Biochemist: The target is an AA1-like domain-containing protein, with this sequence: MHFFSSLVFGLGLIAGTQASPAESRGVAVVHLKFHGGPASYDLYVPEDGSVVPTNNDISVSIIDVDTPNYDAISLCTFNTPGQKALVGSTTPQGVKQITVGPPQPVLSVSCRAK

The starting binder is a nanobody, numbered sequentially along its chain: QVQLQESGGGLVQPGGSLRLSCAASGRTSSNSYMGWFRQAPGKGREFVASINWSDGSTDYTDSVKGRFTISRDNAKNTMYLQMNNLKPEDTATYYCARPRRRGNTIIVDYGAHWGQGTQVTVSS

Here is the predicted structure of the unmutated complex.
Amino acid sequence: MHFFSSLVFGLGLIAGTQASPAESRGVAVVHLKFHGGPASYDLYVPEDGSVVPTNNDISVSIIDVDTPNYDAISLCTFNTPGQKALVGSTTPQGVKQITVGPPQPVLSVSCRAK
Amino acid sequence: QVQLQESGGGLVQPGGSLRLSCAASGRTSSNSYMGWFRQAPGKGREFVASINWSDGSTDYTDSVKGRFTISRDNAKNTMYLQMNNLKPEDTATYYCARPRRRGNTIIVDYGAHWGQGTQVTVSS
Repeated sequence: MHFFSSLVFGLGLIAGTQASPAESRGVAVVHLKFHGGPASYDLYVPEDGSVVPTNNDISVSIIDVDTPNYDAISLCTFNTPGQKALVGSTTPQGVKQITVGPPQPVLSVSCRAK
Repeated sequence: QVQLQESGGGLVQPGGSLRLSCAASGRTSSNSYMGWFRQAPGKGREFVASINWSDGSTDYTDSVKGRFTISRDNAKNTMYLQMNNLKPEDTATYYCARPRRRGNTIIVDYGAHWGQGTQVTVSS
């Protein structure tokens, strides 16, 4: 019975309860939220150039960049079936948004460090 | 920096034509692009057409190919969009901007100067 790989010396403090321990190497992660009308999904993309599939086929029109001070329009590549334009804007609340035109699925995303 | 002013919009019946103008002030650098974008109510600003200011090459979104023609007049520092055979789905506010291109992606960065735009309404 090997379910105690997560038990670390009984120091059950809340320490380390955030971004799970996968391969935490200090690689920053950008948080993106993709909207297609009422539907939406989140994606967490390491800033190391790795290609992250979305596994989601909603037709995306707006991407919120929920990571502050990160220029996703310049630093990320959004792989889509067709040509697109990306138009940056900022909400009144200061959230950076990217409008995708025409709306279409985003197949994968890769992002790099600034 | 460049200041952009759109004009030439109006109300037109389906099948009609309009010519939009984008007057640019300030210096135009080589290898720069200019482009037309449009925004219908409840939608984001979508790409319509672009022109490379140095070599005149053009690109269009699929829905306007064969109907719209982007052009420039270097002497007047002005870009145009000739819109023929207009359809109700062309109804939008039209804006000009200076995008950049990265592969199959046209980009207008944050902080771009957008004018008030010019309204195009296609209605019978």

Structural biologist: All the structures and effects here are computed predictions, judged at the binding interface, rather than measurements.

Biochemist: What happens when the binder carries D59S, R102Y, N104Q and Y110T?

Structural biologist: That mutant is predicted to be severely damaging. In the starting binder's CDR3 loop, R102 hydrogen-bonds to the target backbone at I73, S74 and C76, N104 pairs backbones with target K84, and Y110 rests against target I73, G88, S89, K96 and Q97. The mutant has no reliable placement, and no single mutation can be blamed.

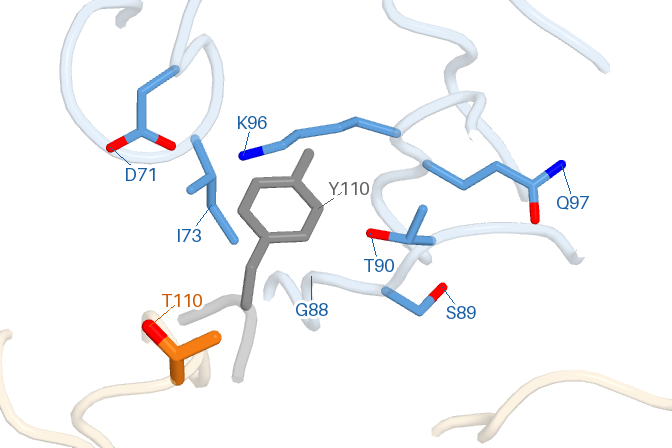
Y110T is shown with the old side chain gray, the new one orange, and target residues including I73, K96 and Q97 blue. Only one of the repeated predictions is pictured each time, with dashes for its possible hydrogen bonds; the text counts only contacts that most of the models share.

Biochemist: What about R100G, N104E, V108W and Y110N?

Structural biologist: Together they are predicted to destabilize the complex greatly. Originally, binder R100 hydrogen-bonds to target S74, while V108 touches target V87 and pairs with the backbone on either side of it. The mutant's position is too uncertain to separate the effects.

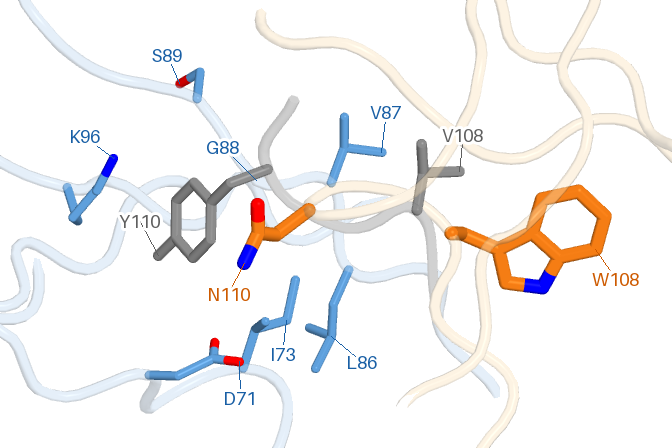
Y110N and V108W are overlaid on the earlier pose, near target I73, V87 and K96.

Biochemist: And R100E, I106Y and V108I?

Structural biologist: These are predicted to be tolerated, without improvement, so the starting sequence remains the working design. Binder Y106 and I108 preserve the backbone hydrogen bonds to the target strand at K84, L86 and G88. The binder shifts, losing hydrogen bonds from its positions 100 and 102 while gaining contacts with target T99 and G101, which may compensate.

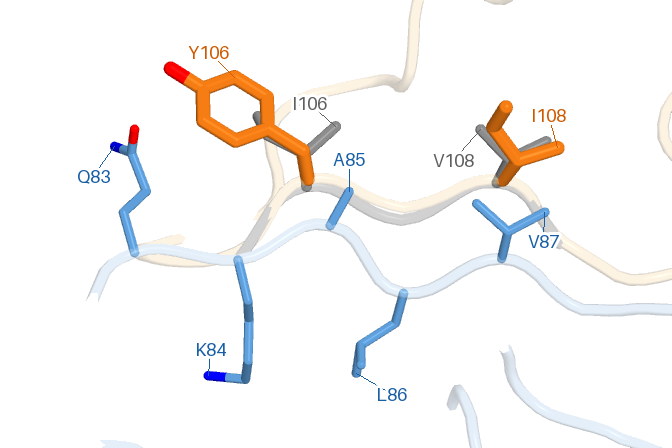
I106Y and V108I appear beside target Q83 through V87.

Biochemist: What does V108Y do alone?

Structural biologist: It is predicted to be highly damaging, leaving no dependable binding geometry. Valine branches at its beta carbon, which favors an extended strand. Tyrosine lacks that branch and is much larger, so it may fit poorly alongside target V87.

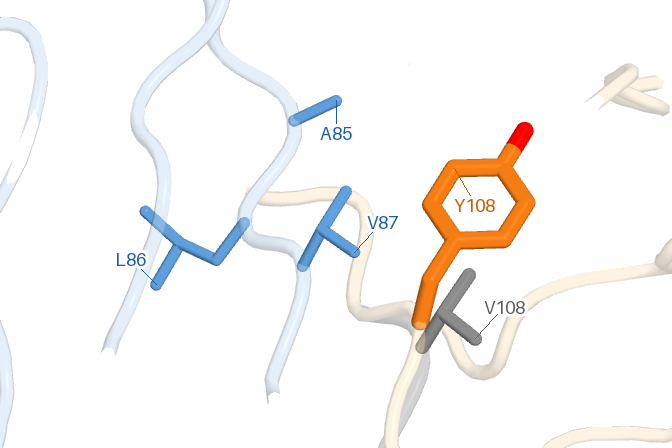
V108Y is drawn with target A85, L86 and V87.

Biochemist: How about Y110G?

Structural biologist: It is predicted to destabilize the complex sharply, and the binder can no longer be placed with confidence. Glycine removes the ring lying among target I73, G88, S89, K96 and Q97 and loosens the backbone. I infer that this tyrosine is an anchor.

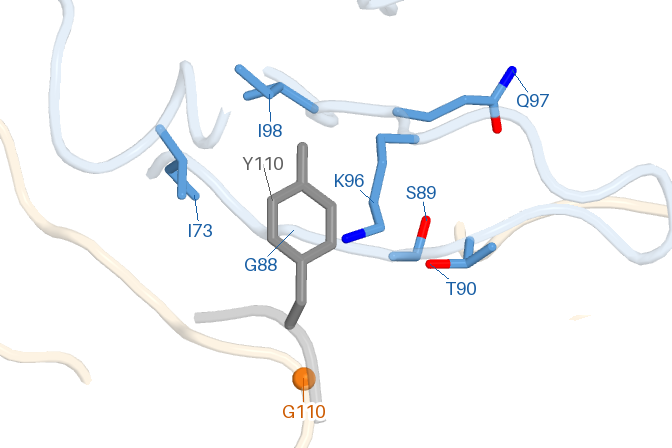
Y110G is shown among target I73, G88, S89, K96 and Q97.

Biochemist: What comes of R100K, R102K, N104D and I106L?

Structural biologist: The set is predicted to be tolerated, and the working design stays unchanged. Binder K100 loses the bond to target S74, but K102 still reaches the target backbone at S74 and C76. Binder D104 trades backbone pairing with target K84 for a salt bridge, and L106 keeps isoleucine's contacts.

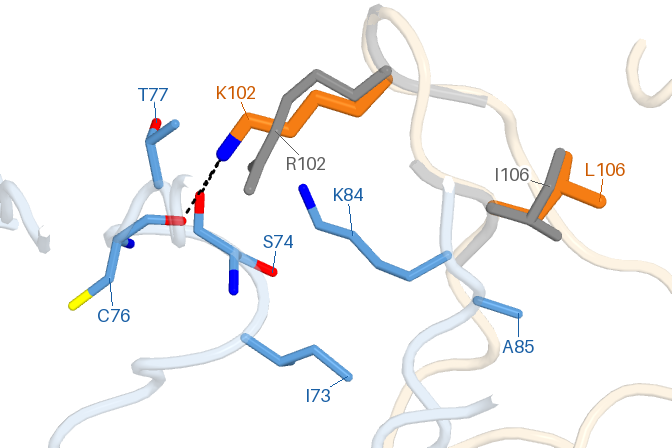
R102K and I106L appear with target S74, C76, K84 and A85.

Biochemist: And S32Y, R101K, T105S and I106L?

Structural biologist: This mutant is predicted to be advantageous and becomes the working design. Locally, little changes: binder Y32 has no lasting contact, K101 only grazes target Q83, and S105 and L106 still engage target K84 and L86. In the binder's framework, F37, E46 and F47 gain packing against target A85, P102 and Q83, respectively, while L106 and V108 lose theirs against target A85 and V87. The framework's larger role may explain the gain, but no mutation earns individual credit.

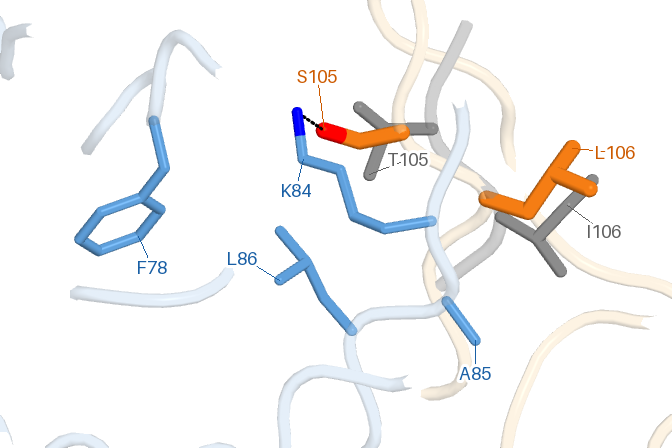
T105S and I106L are drawn near target F78, K84, A85 and L86.

Biochemist: What about adding S30G, P99A and D109E?

Structural biologist: They are predicted to stabilize the complex, and all are carried forward. Binder positions 30 and 99 make no steady contact before or after. D109 only brushes the target in the previous working design, whereas the longer glutamate hydrogen-bonds to target S74, despite approaching the similarly charged D71. Binder V108 regains its packing with target V87, and D59 loses a bond to target Q83. Which mutation helps is unresolved.

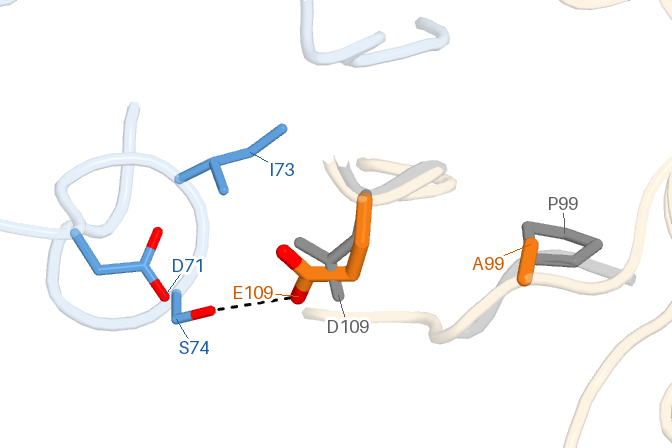
D109E and P99A are shown with target D71, I73 and S74.

Biochemist: How does R100F fare?

Structural biologist: It is predicted to be strongly damaging. The arginine now only skims target I73 and S74, and phenylalanine finds no lasting contact. Binder E109 also leaves the vicinity of target D71, which ought to ease repulsion, so the contacts do not explain this result.

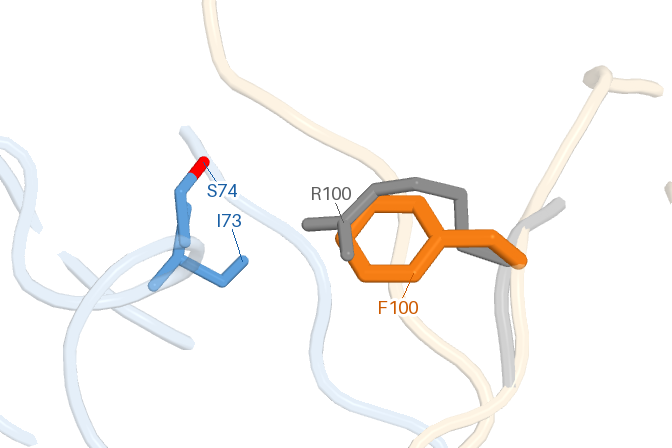
R100F appears near target I73 and S74.

Biochemist: And D59H, R102N and N104T together?

Structural biologist: They are predicted to destabilize the complex substantially. In the working design, binder N104 hydrogen-bonds to target T80, G82 and K84 and nestles against G82 and Q83. Threonine gives up that network, and the shorter N102 loses arginine's bonds to target S74 and C76. Binder H59 gains a bond to target Q83, apparently too little to offset the losses.

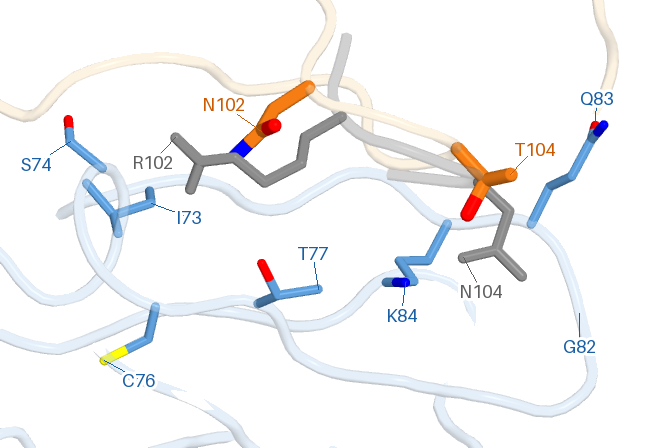
R102N and N104T are drawn with target S74, C76, G82, Q83 and K84.

Biochemist: What does V108Y do in the current working design?

Structural biologist: It is again predicted to be very damaging. Here the tyrosine keeps the backbone pairing and touches target A85 as well as V87. However, binder F37 moves from target A85 to V87, and binder E46 loses contact with target G101 and P102. The ring may disturb how the framework settles.

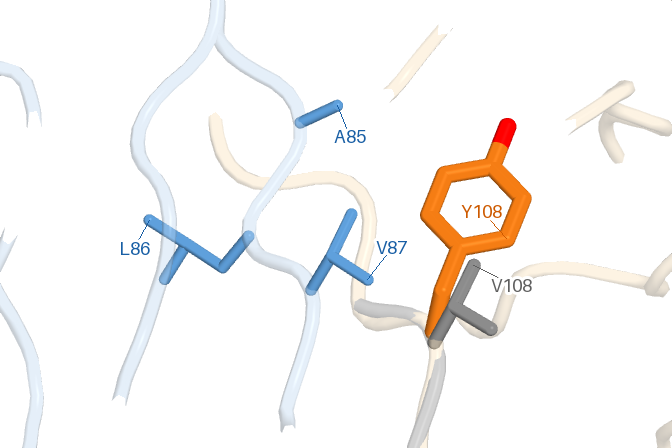
V108Y is shown beside target A85, L86 and V87.

Biochemist: What about Y33D, in CDR1?

Structural biologist: It is predicted to be advantageous and joins the working design. Neither side chain contacts the target steadily, so the effect seems indirect. Binder D59 and K101 both gain hydrogen bonds to target Q83, while binder R102 moves away from target T77 and the positively charged target R112.

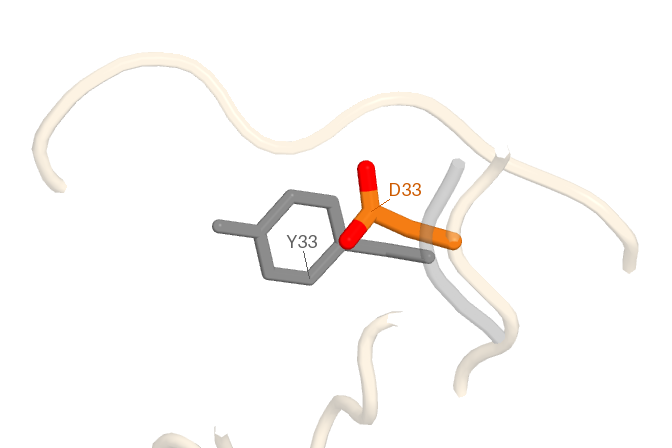
Y33D is shown with no target residue close enough to draw.

Biochemist: And N104G?

Structural biologist: It is predicted to destabilize the complex severely. Asparagine's amide can both donate and accept hydrogen bonds, which suits the target's loop backbone at T80 and G82. Glycine loses those bonds and the ones to target K84, and binder K101 releases target Q83. Since aspartate is tolerated in an earlier combination, a short polar side chain of this shape may be what matters.

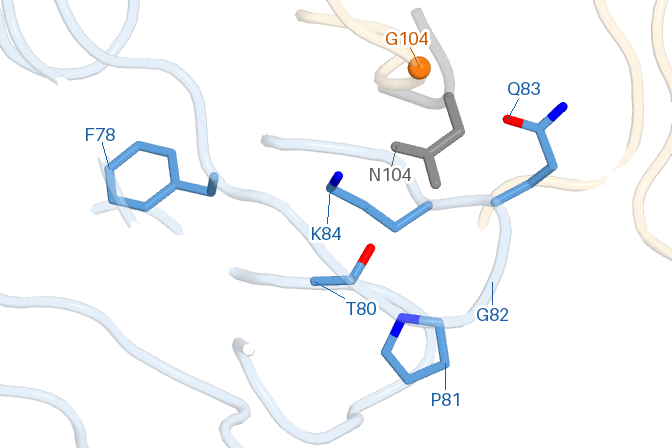
N104G appears with target T80, G82, Q83 and K84.

Biochemist: What is the effect of R100H?

Structural biologist: It is predicted to be tolerated, though it is not adopted. Arginine's slight contact with target S74 disappears, as does binder E109's hydrogen bond to that serine, so neither looks essential. Histidine also has a ring, so ring shape alone cannot explain the phenylalanine result.

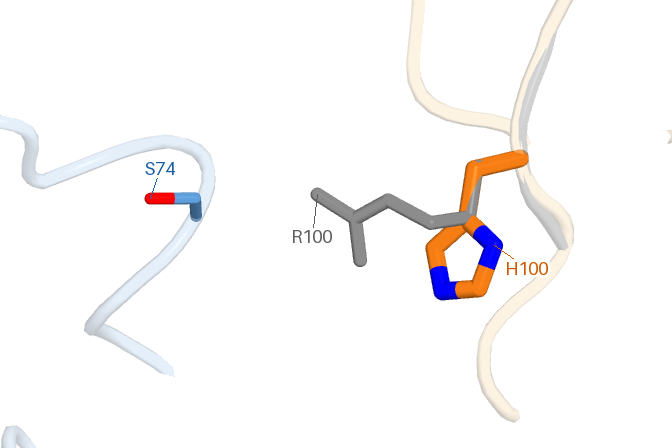
R100H is drawn near target S74.

Biochemist: How about V108L?

Structural biologist: It is predicted to be highly damaging. Leucine retains the strand pairing and the contact with target V87, but binder D59 and K101 lose their bonds to target Q83, and Y110 loses its bond to the backbone of target Q97. With isoleucine tolerated in an earlier combination, I infer that beta branching helps align the loop.

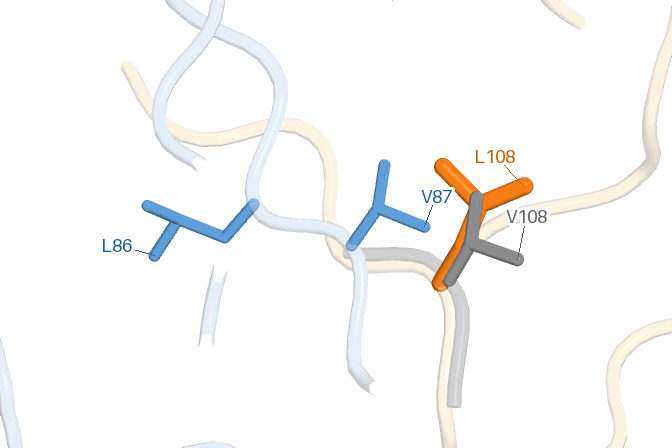
V108L is shown alongside target L86 and V87.

Biochemist: And S105R?

Structural biologist: It is predicted to destabilize the complex greatly, with no trustworthy placement. Serine, like the original threonine, hydrogen-bonds to target K84 and fits against K84 and L86. Arginine may be too large there, and its charge could repel that lysine.

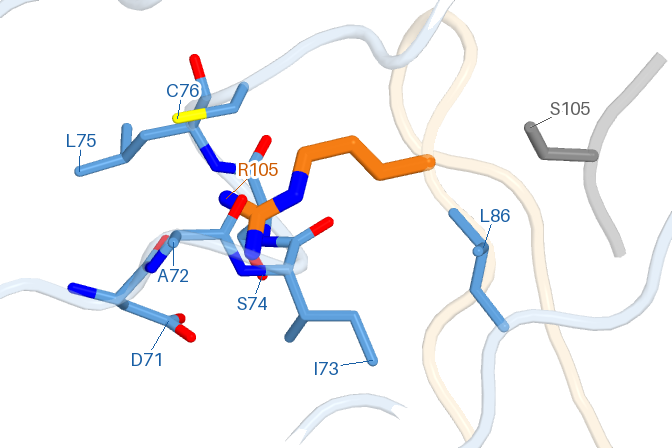
S105R is overlaid on the earlier pose, with target D71 through C76 and L86.

Biochemist: What does R102L do?

Structural biologist: It is predicted to be tolerated, leaving the working design as it is. Arginine's hydrogen bonds to the target backbone at I73, S74 and C76 give way to a glancing contact with T77. Those bonds may contribute little because water can replace them.

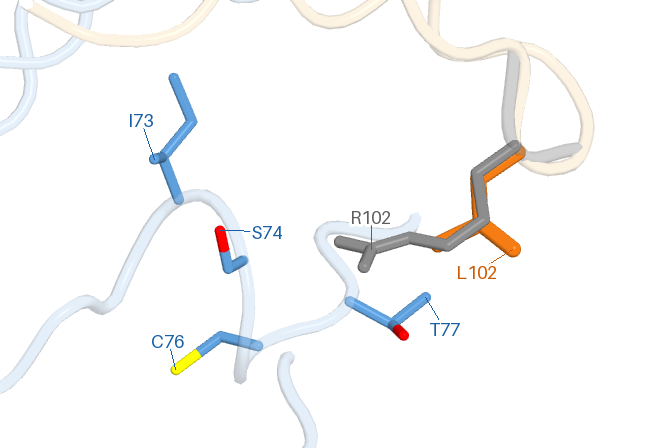
R102L appears with target I73, S74, C76 and T77.

Biochemist: Which design comes out best overall?

Structural biologist: The one carrying S30G, S32Y, Y33D, P99A, R101K, T105S, I106L and D109E. Together these are predicted to stabilize the complex greatly relative to the start, with a confidently modelled interface. Its sequence is: QVQLQESGGGLVQPGGSLRLSCAASGRTSGNYDMGWFRQAPGKGREFVASINWSDGSTDYTDSVKGRFTISRDNAKNTMYLQMNNLKPEDTATYYCARARKRGNSLIVEYGAHWGQGTQVTVSS

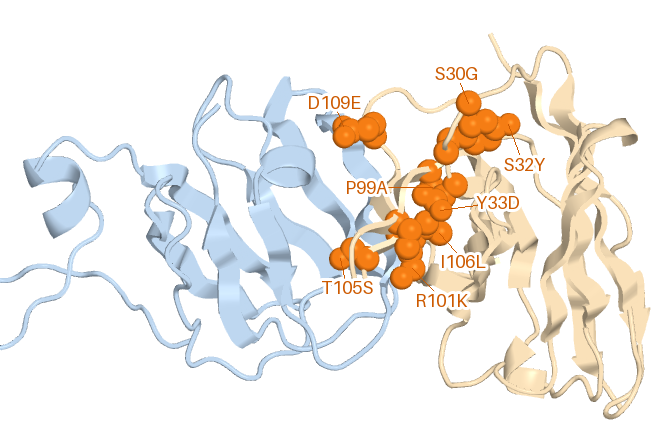
The whole final complex is shown with the target pale blue, the binder pale orange, and side chains that differ from the start as orange spheres.

Biochemist: So what does this target want from a binder?

Structural biologist: The predictions favor a CDR3 that pairs its backbone with the target strand from K84 to G88, supported by framework packing from binder F37, E46, F47 and W114. Along that CDR3, they favor asparagine at 104 for the target's loop backbone, a small hydroxyl side chain at 105, a hydrophobic residue at 106, beta-branched valine or perhaps isoleucine at 108, and tyrosine at 110 against target I73, K96 and Q97. Aspartate at binder position 33 also helps, apparently indirectly.

Binder positions 100 and 102 are more forgiving, although phenylalanine at 100 is disfavored. The predictions also argue against glycine at 104 or 110, arginine at 105, and leucine or tyrosine at 108, where a side chain can keep the local contacts yet disrupt others across the interface.